Side-chain substitutions in a nanobody against DNA protection during starvation protein

The target is the bacterial DNA protection during starvation protein: MTTNLIGLNTEQSQQLAASLNKLLANYHVFYMNTRGYHWNIKGKEFFELHAKFEEIYTDLQTKLDEVAERILTLGERPLHSFTSYLAETDIQEHTNATDGQSTMQGLVDGFNTLITQQRSVLALASETGDEGTASQMSDYIREQEKLIWMLNAWLQ

The binder is a nanobody of 118 residues, which starts as: QVKLEESGGGLVQAGGSLRLSCAASGRTSSISLMGWFRQTPGKERELVAAINSGGIPLHYADSVKGRFTISRDNAKSTVYLQMNSLKPEDTAVYYCAATLRGSSHIYWGPGTQVTVSS

The site is mostly helical. The target presents neighboring aromatic rings at F46 and F47, followed by a largely polar stretch that includes E48, H50, A51, K52, E54 and E55, with W39 and the loop residues G43 and K44 nearby. The nanobody gathers L33, F37, L47, A50, A97, T99 and I106 around target F47. Its CDR2 loop meets target F46, while S104 in its CDR3 loop hydrogen bonds to target K52 and E55. Numbering is sequential along each chain and follows no antibody scheme. Every structure here is a model, and every effect on binding is an estimate that no experiment has checked.

What happens with L58R, which puts a long, charged side chain in CDR2? Predicted affinity is higher than for the starting design, and this design becomes the incumbent, the one on which further substitutions are made. Leucine lies against target F46. Arginine keeps that contact and adds a hydrogen bond to the backbone of target W39. Its hydrocarbon stem probably does the leucine's job while its polar tip reaches a new partner.

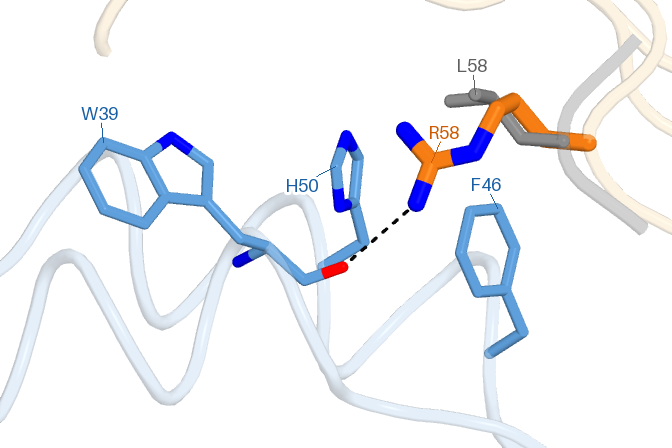
L58R beside target W39, F46 and H50, with the old side chain in gray, the new one in orange and target residues in blue. Throughout, dashed lines are the polar contacts of just the one model drawn; the text counts only contacts that most of the models share.

How does R101Y, exchanging a charge for an aromatic ring in CDR3, fare? It scores level with the incumbent, so arginine stays. Either side chain only grazes target E54. One might expect arginine to pair with that glutamate, but the result suggests that their opposite charges contribute little here.

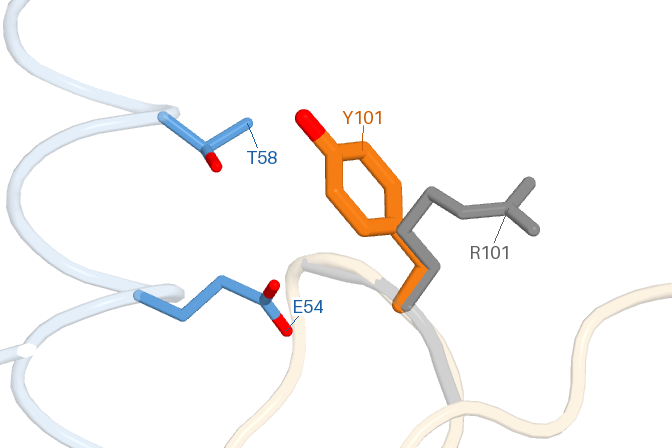
R101Y with target E54 and T58.

What does N52D, from amide to acid in CDR2, do? It is computed to be favorable and joins L58R in the incumbent. Neither asparagine nor aspartate keeps up any contact with the target, so the contacts do not explain the gain. An effect on loop shape or overall charge is possible, but that is conjecture.

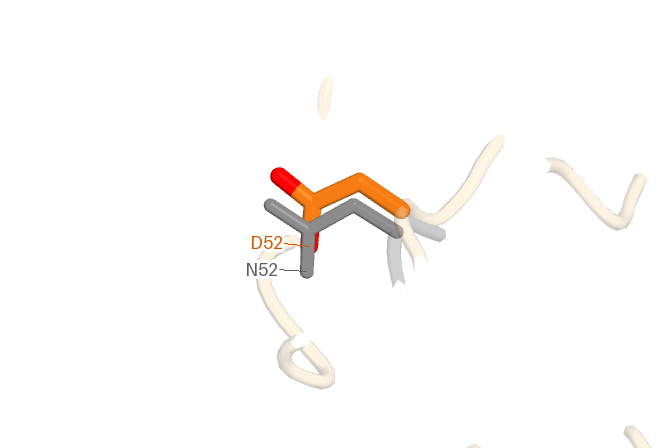
N52D, with no target residue close enough to be drawn.

Where does S104P, a proline in CDR3, leave the design? It scores far below the incumbent. Serine sits against target A51, K52 and E55, hydrogen bonds to K52 and E55, and also bonds to E55 through its backbone. Proline still touches K52 and E55 but makes none of these bonds, and binder I106 loses a contact with target E48. Proline has neither a hydroxyl nor a backbone NH, which likely accounts for much of the loss.

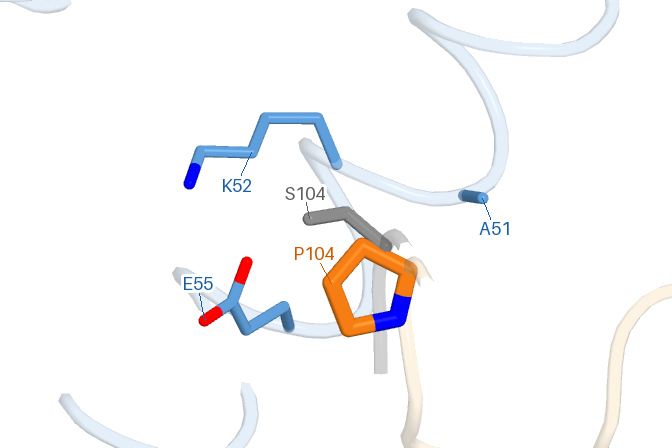
S104P with target A51, K52 and E55.

What if T99V swaps a hydroxyl for a methyl group in CDR3? The substitution is predicted to be harmless but brings no gain, and threonine is retained. Valine has nearly the same branched shape and rests on the same target residues, F47 and A51. Shape seems to matter more here than the hydroxyl. The contact between binder I106 and target E48 disappears again, this time at no apparent cost.

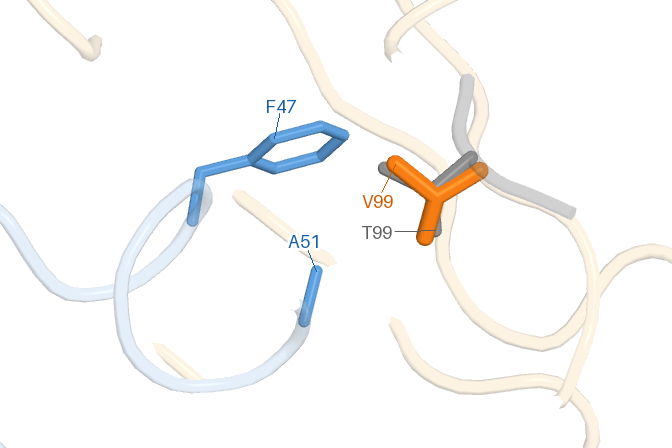
T99V beside target F47 and A51.

How does the nanobody respond to G35K in CDR1? Predicted affinity is much lower. Glycine only brushes target F47, and with lysine the model finds no reliable placement for the binder, so there are no new contacts to read. A long, charged chain may simply have no room beside that ring.

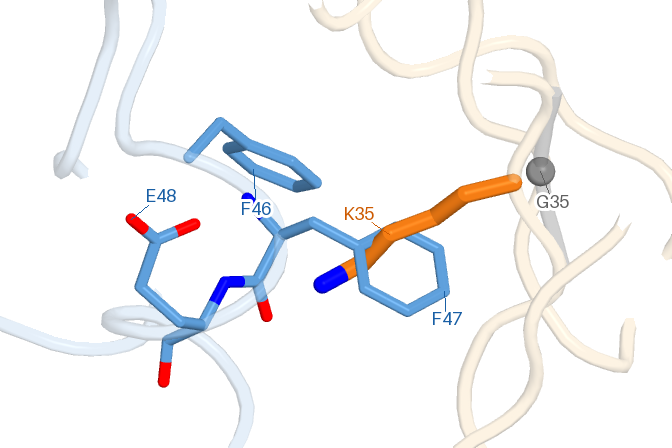
G35K, with the variant laid onto the earlier design's pose near target F46, F47 and E48.

Back at binder position 99, what comes of T99E? It is computed to be strongly unfavorable. Threonine lies against target F47 and A51, whereas the glutamate design has no dependable modeled arrangement. Since valine is tolerated, a reasonable inference is that this nonpolar spot is a poor home for a longer side chain whose charge needs water or a partner.

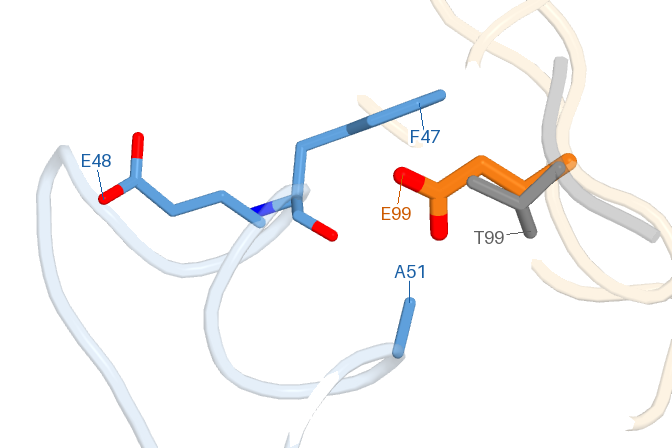
T99E with target F47, E48 and A51.

What is the effect of L33I, which moves a side-chain branch in CDR1? The design scores below the incumbent. Both isomers touch target F46, F47 and H50, but other contacts shift: binder H59 leaves target F46 and meets target K44, and binder I106 parts from target E48. Branching nearer the backbone may alter how the nanobody sits on the rings, even with the same partners.

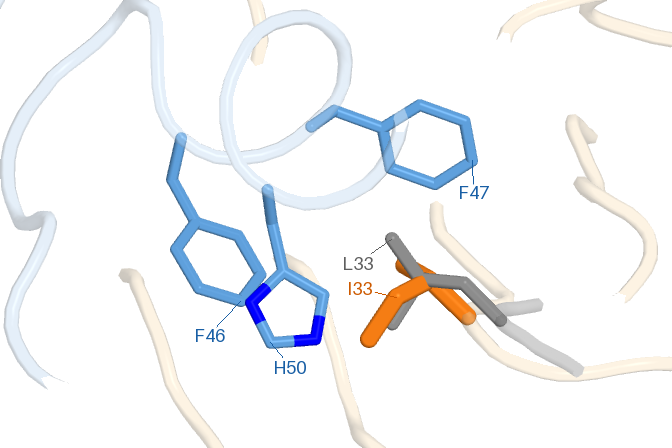
L33I against target F46, F47 and H50.

And T99Y, which brings a ring into CDR3? This is predicted to be very harmful. Tyrosine keeps threonine's contacts with target F47 and A51, reaches E54 and hydrogen bonds to the backbone of A51. Meanwhile binder A50 loses target F47, and binder S104 loses both its contact with target A51 and its bond to K52. The ring appears to gain its contacts at its neighbors' expense. Taken together, the substitutions at position 99 point to a need for something compact and uncharged.

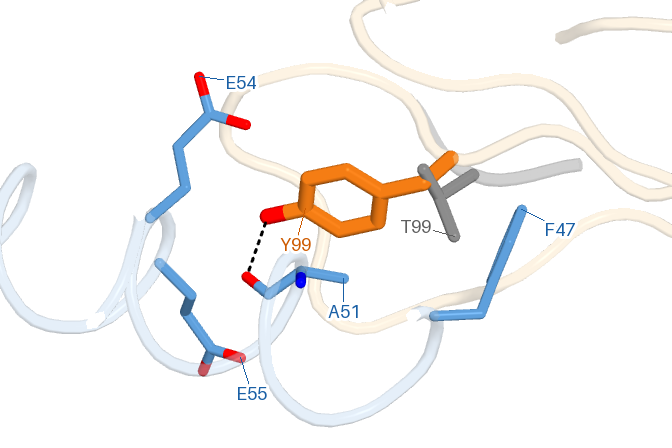
T99Y among target F47, A51, E54 and E55.

Next door in CDR3, what does A98V change? Predicted affinity is essentially the same, and alanine remains. Both residues make only glancing contact with target F47, so the added bulk apparently finds little more to cover.

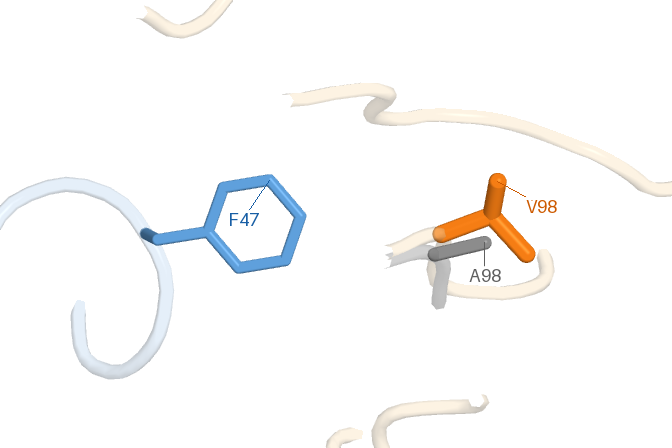
A98V near target F47.

What about S32T, an extra methyl group in CDR1? It is computed to be neutral and is not carried forward. Serine and threonine alike sit at the fringe of target E54, which suggests that this position does little at the interface.

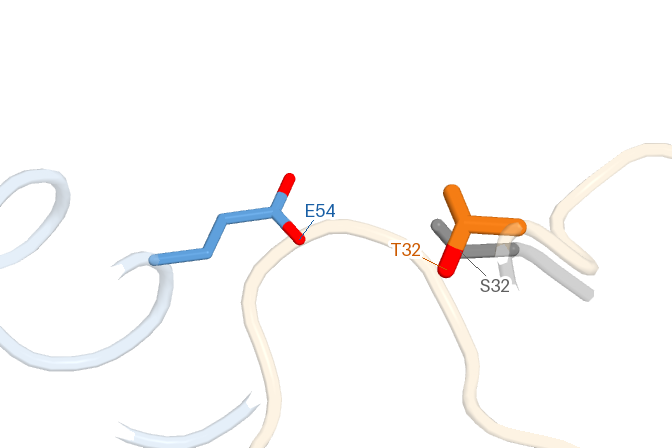
S32T near target E54.

How does A50W, a large aromatic side chain in CDR2, turn out? The design falls far below the incumbent. Alanine's methyl group fits against both target F46 and F47, while with tryptophan the binding arrangement becomes uncertain. Aromatic rings often pair well, but here the target's rings probably already fill the space that tryptophan would need.

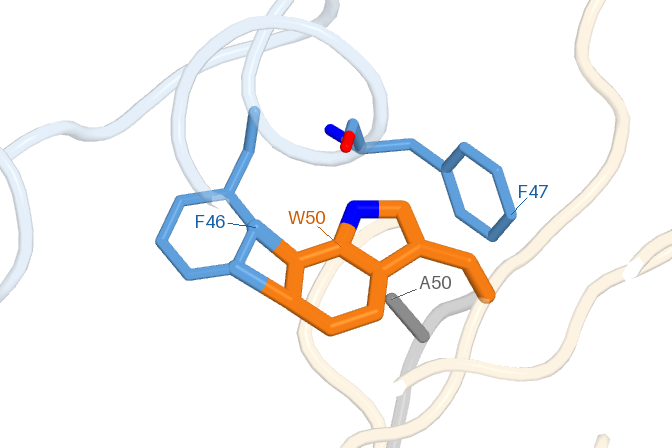
A50W with target F46 and F47.

What follows when S104N trades one polar group for another in CDR3? Predicted affinity is far lower. Like proline, asparagine touches target K52 and E55 but loses serine's hydrogen bonds and its contact with target A51. Asparagine has a backbone NH and can form hydrogen bonds, so that ability alone seems insufficient. Both results suggest that serine's short reach places its bonding groups just where the target can use them.

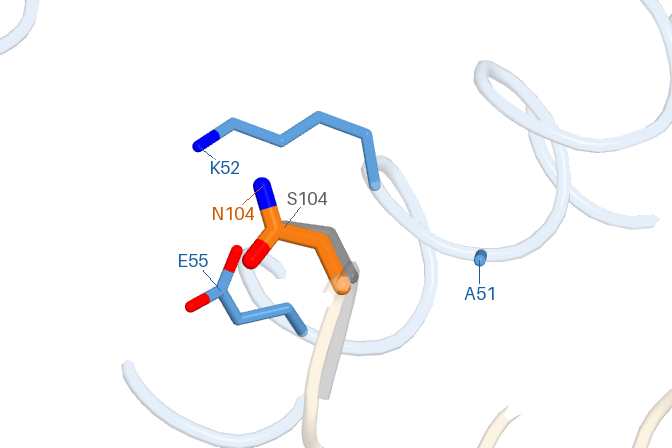
S104N beside target A51, K52 and E55.

What does R58Y, a ring in place of the CDR2 arginine, bring? It is computed to be highly unfavorable. Tyrosine keeps the contact with target F46 and adds one with H50, but the bond to the backbone of target W39 is gone. Binder S104 also loses its bond to target K52, and binder I106 its contact with target E48. Leucine, arginine and tyrosine all touch F46, yet only arginine bonds to W39, which plausibly explains its advantage.

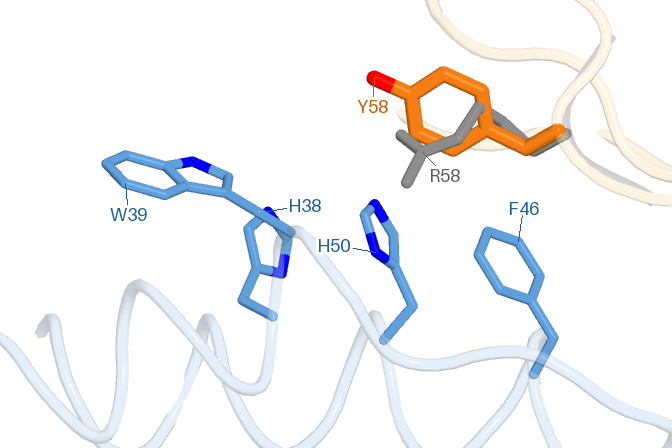
R58Y with target H38, W39, F46 and H50.

How does tyrosine do in CDR1, as L33Y? It scores far below the incumbent. It touches target F46, F47 and H50, as leucine does, and even adds a hydrogen bond to H50, so the contacts leave the drop unexplained. With isoleucine also unfavorable, the position may depend on leucine's particular size and shape.

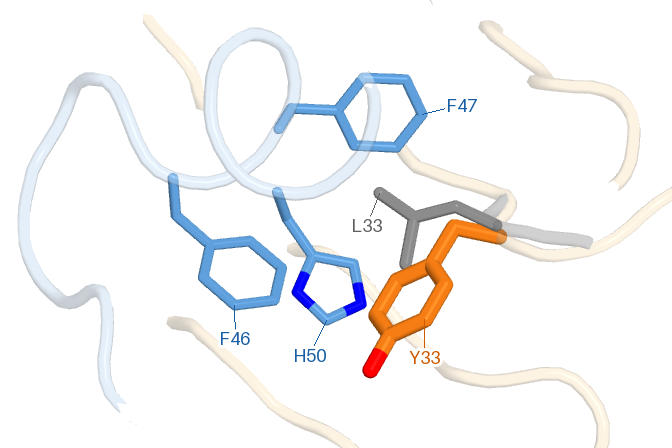
L33Y against target F46, F47 and H50.

What results from I106K, which puts a positive charge in CDR3? The substitution is predicted to be harmful, and isoleucine stays. Isoleucine lies against target F47 and E48. Lysine keeps F47 but loses E48, forming no salt bridge with it, and binder A50 loses its contact with target F47. A branched hydrocarbon seems to suit this edge of the ring better than a flexible, charged chain.

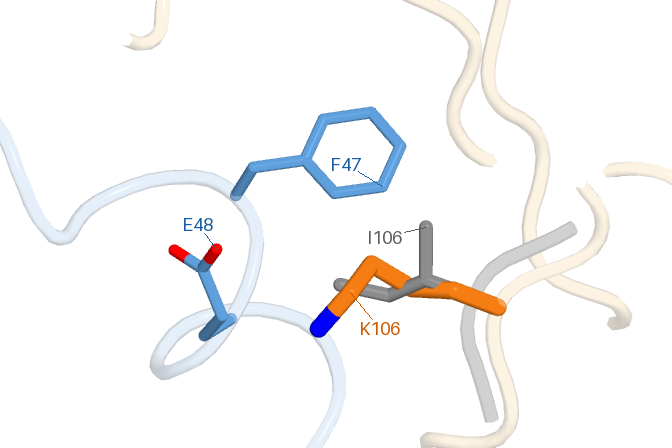
I106K beside target F47 and E48.

The best design overall is L58R+N52D, with a confidently modeled interface and a predicted affinity far higher than at the start: QVKLEESGGGLVQAGGSLRLSCAASGRTSSISLMGWFRQTPGKERELVAAIDSGGIPRHYADSVKGRFTISRDNAKSTVYLQMNSLKPEDTAVYYCAATLRGSSHIYWGPGTQVTVSS

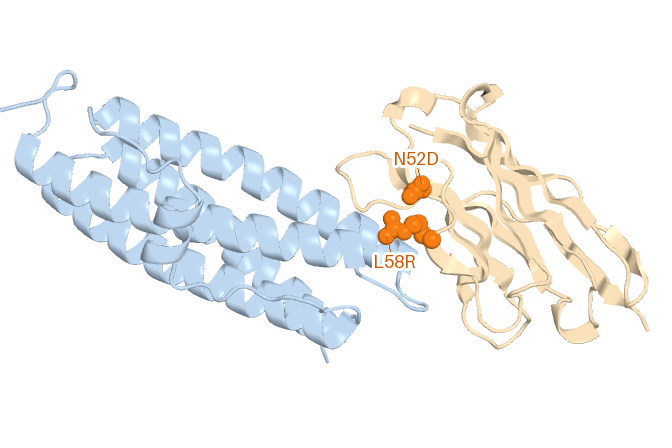
The whole final complex, with the target in pale blue, the binder in pale orange and the side chains changed by L58R+N52D as orange spheres.

What, then, does this target want from a binder? The predictions favor a close, mostly nonpolar fit around target F46 and F47. On the binder, that means leucine at 33, small residues at 35 and 50, a compact threonine or valine at 99 and hydrophobic isoleucine at 106. Binder F37, L47 and A97 also line target F47, though no substitution tests them.

Around that core, the predictions favor well-placed hydrogen bonds, from arginine at binder position 58 to the backbone of target W39, and from serine at 104 to target K52 and E55. Binder H59, also untested, touches target F46 and bonds to the backbone of G43 in the final model. Aspartate is preferred to asparagine at binder position 52 for reasons the contacts do not reveal, while the substitutions tried at 32, 98 and 101 make little difference.

The changes to avoid in the binder, as modeled, are bulk or charge crowded against the target's rings, a reshaped side chain at 33, and replacements that give up the bonds made by R58 or S104. A new hydrogen bond is no guarantee of higher predicted affinity, especially when the surrounding fit suffers.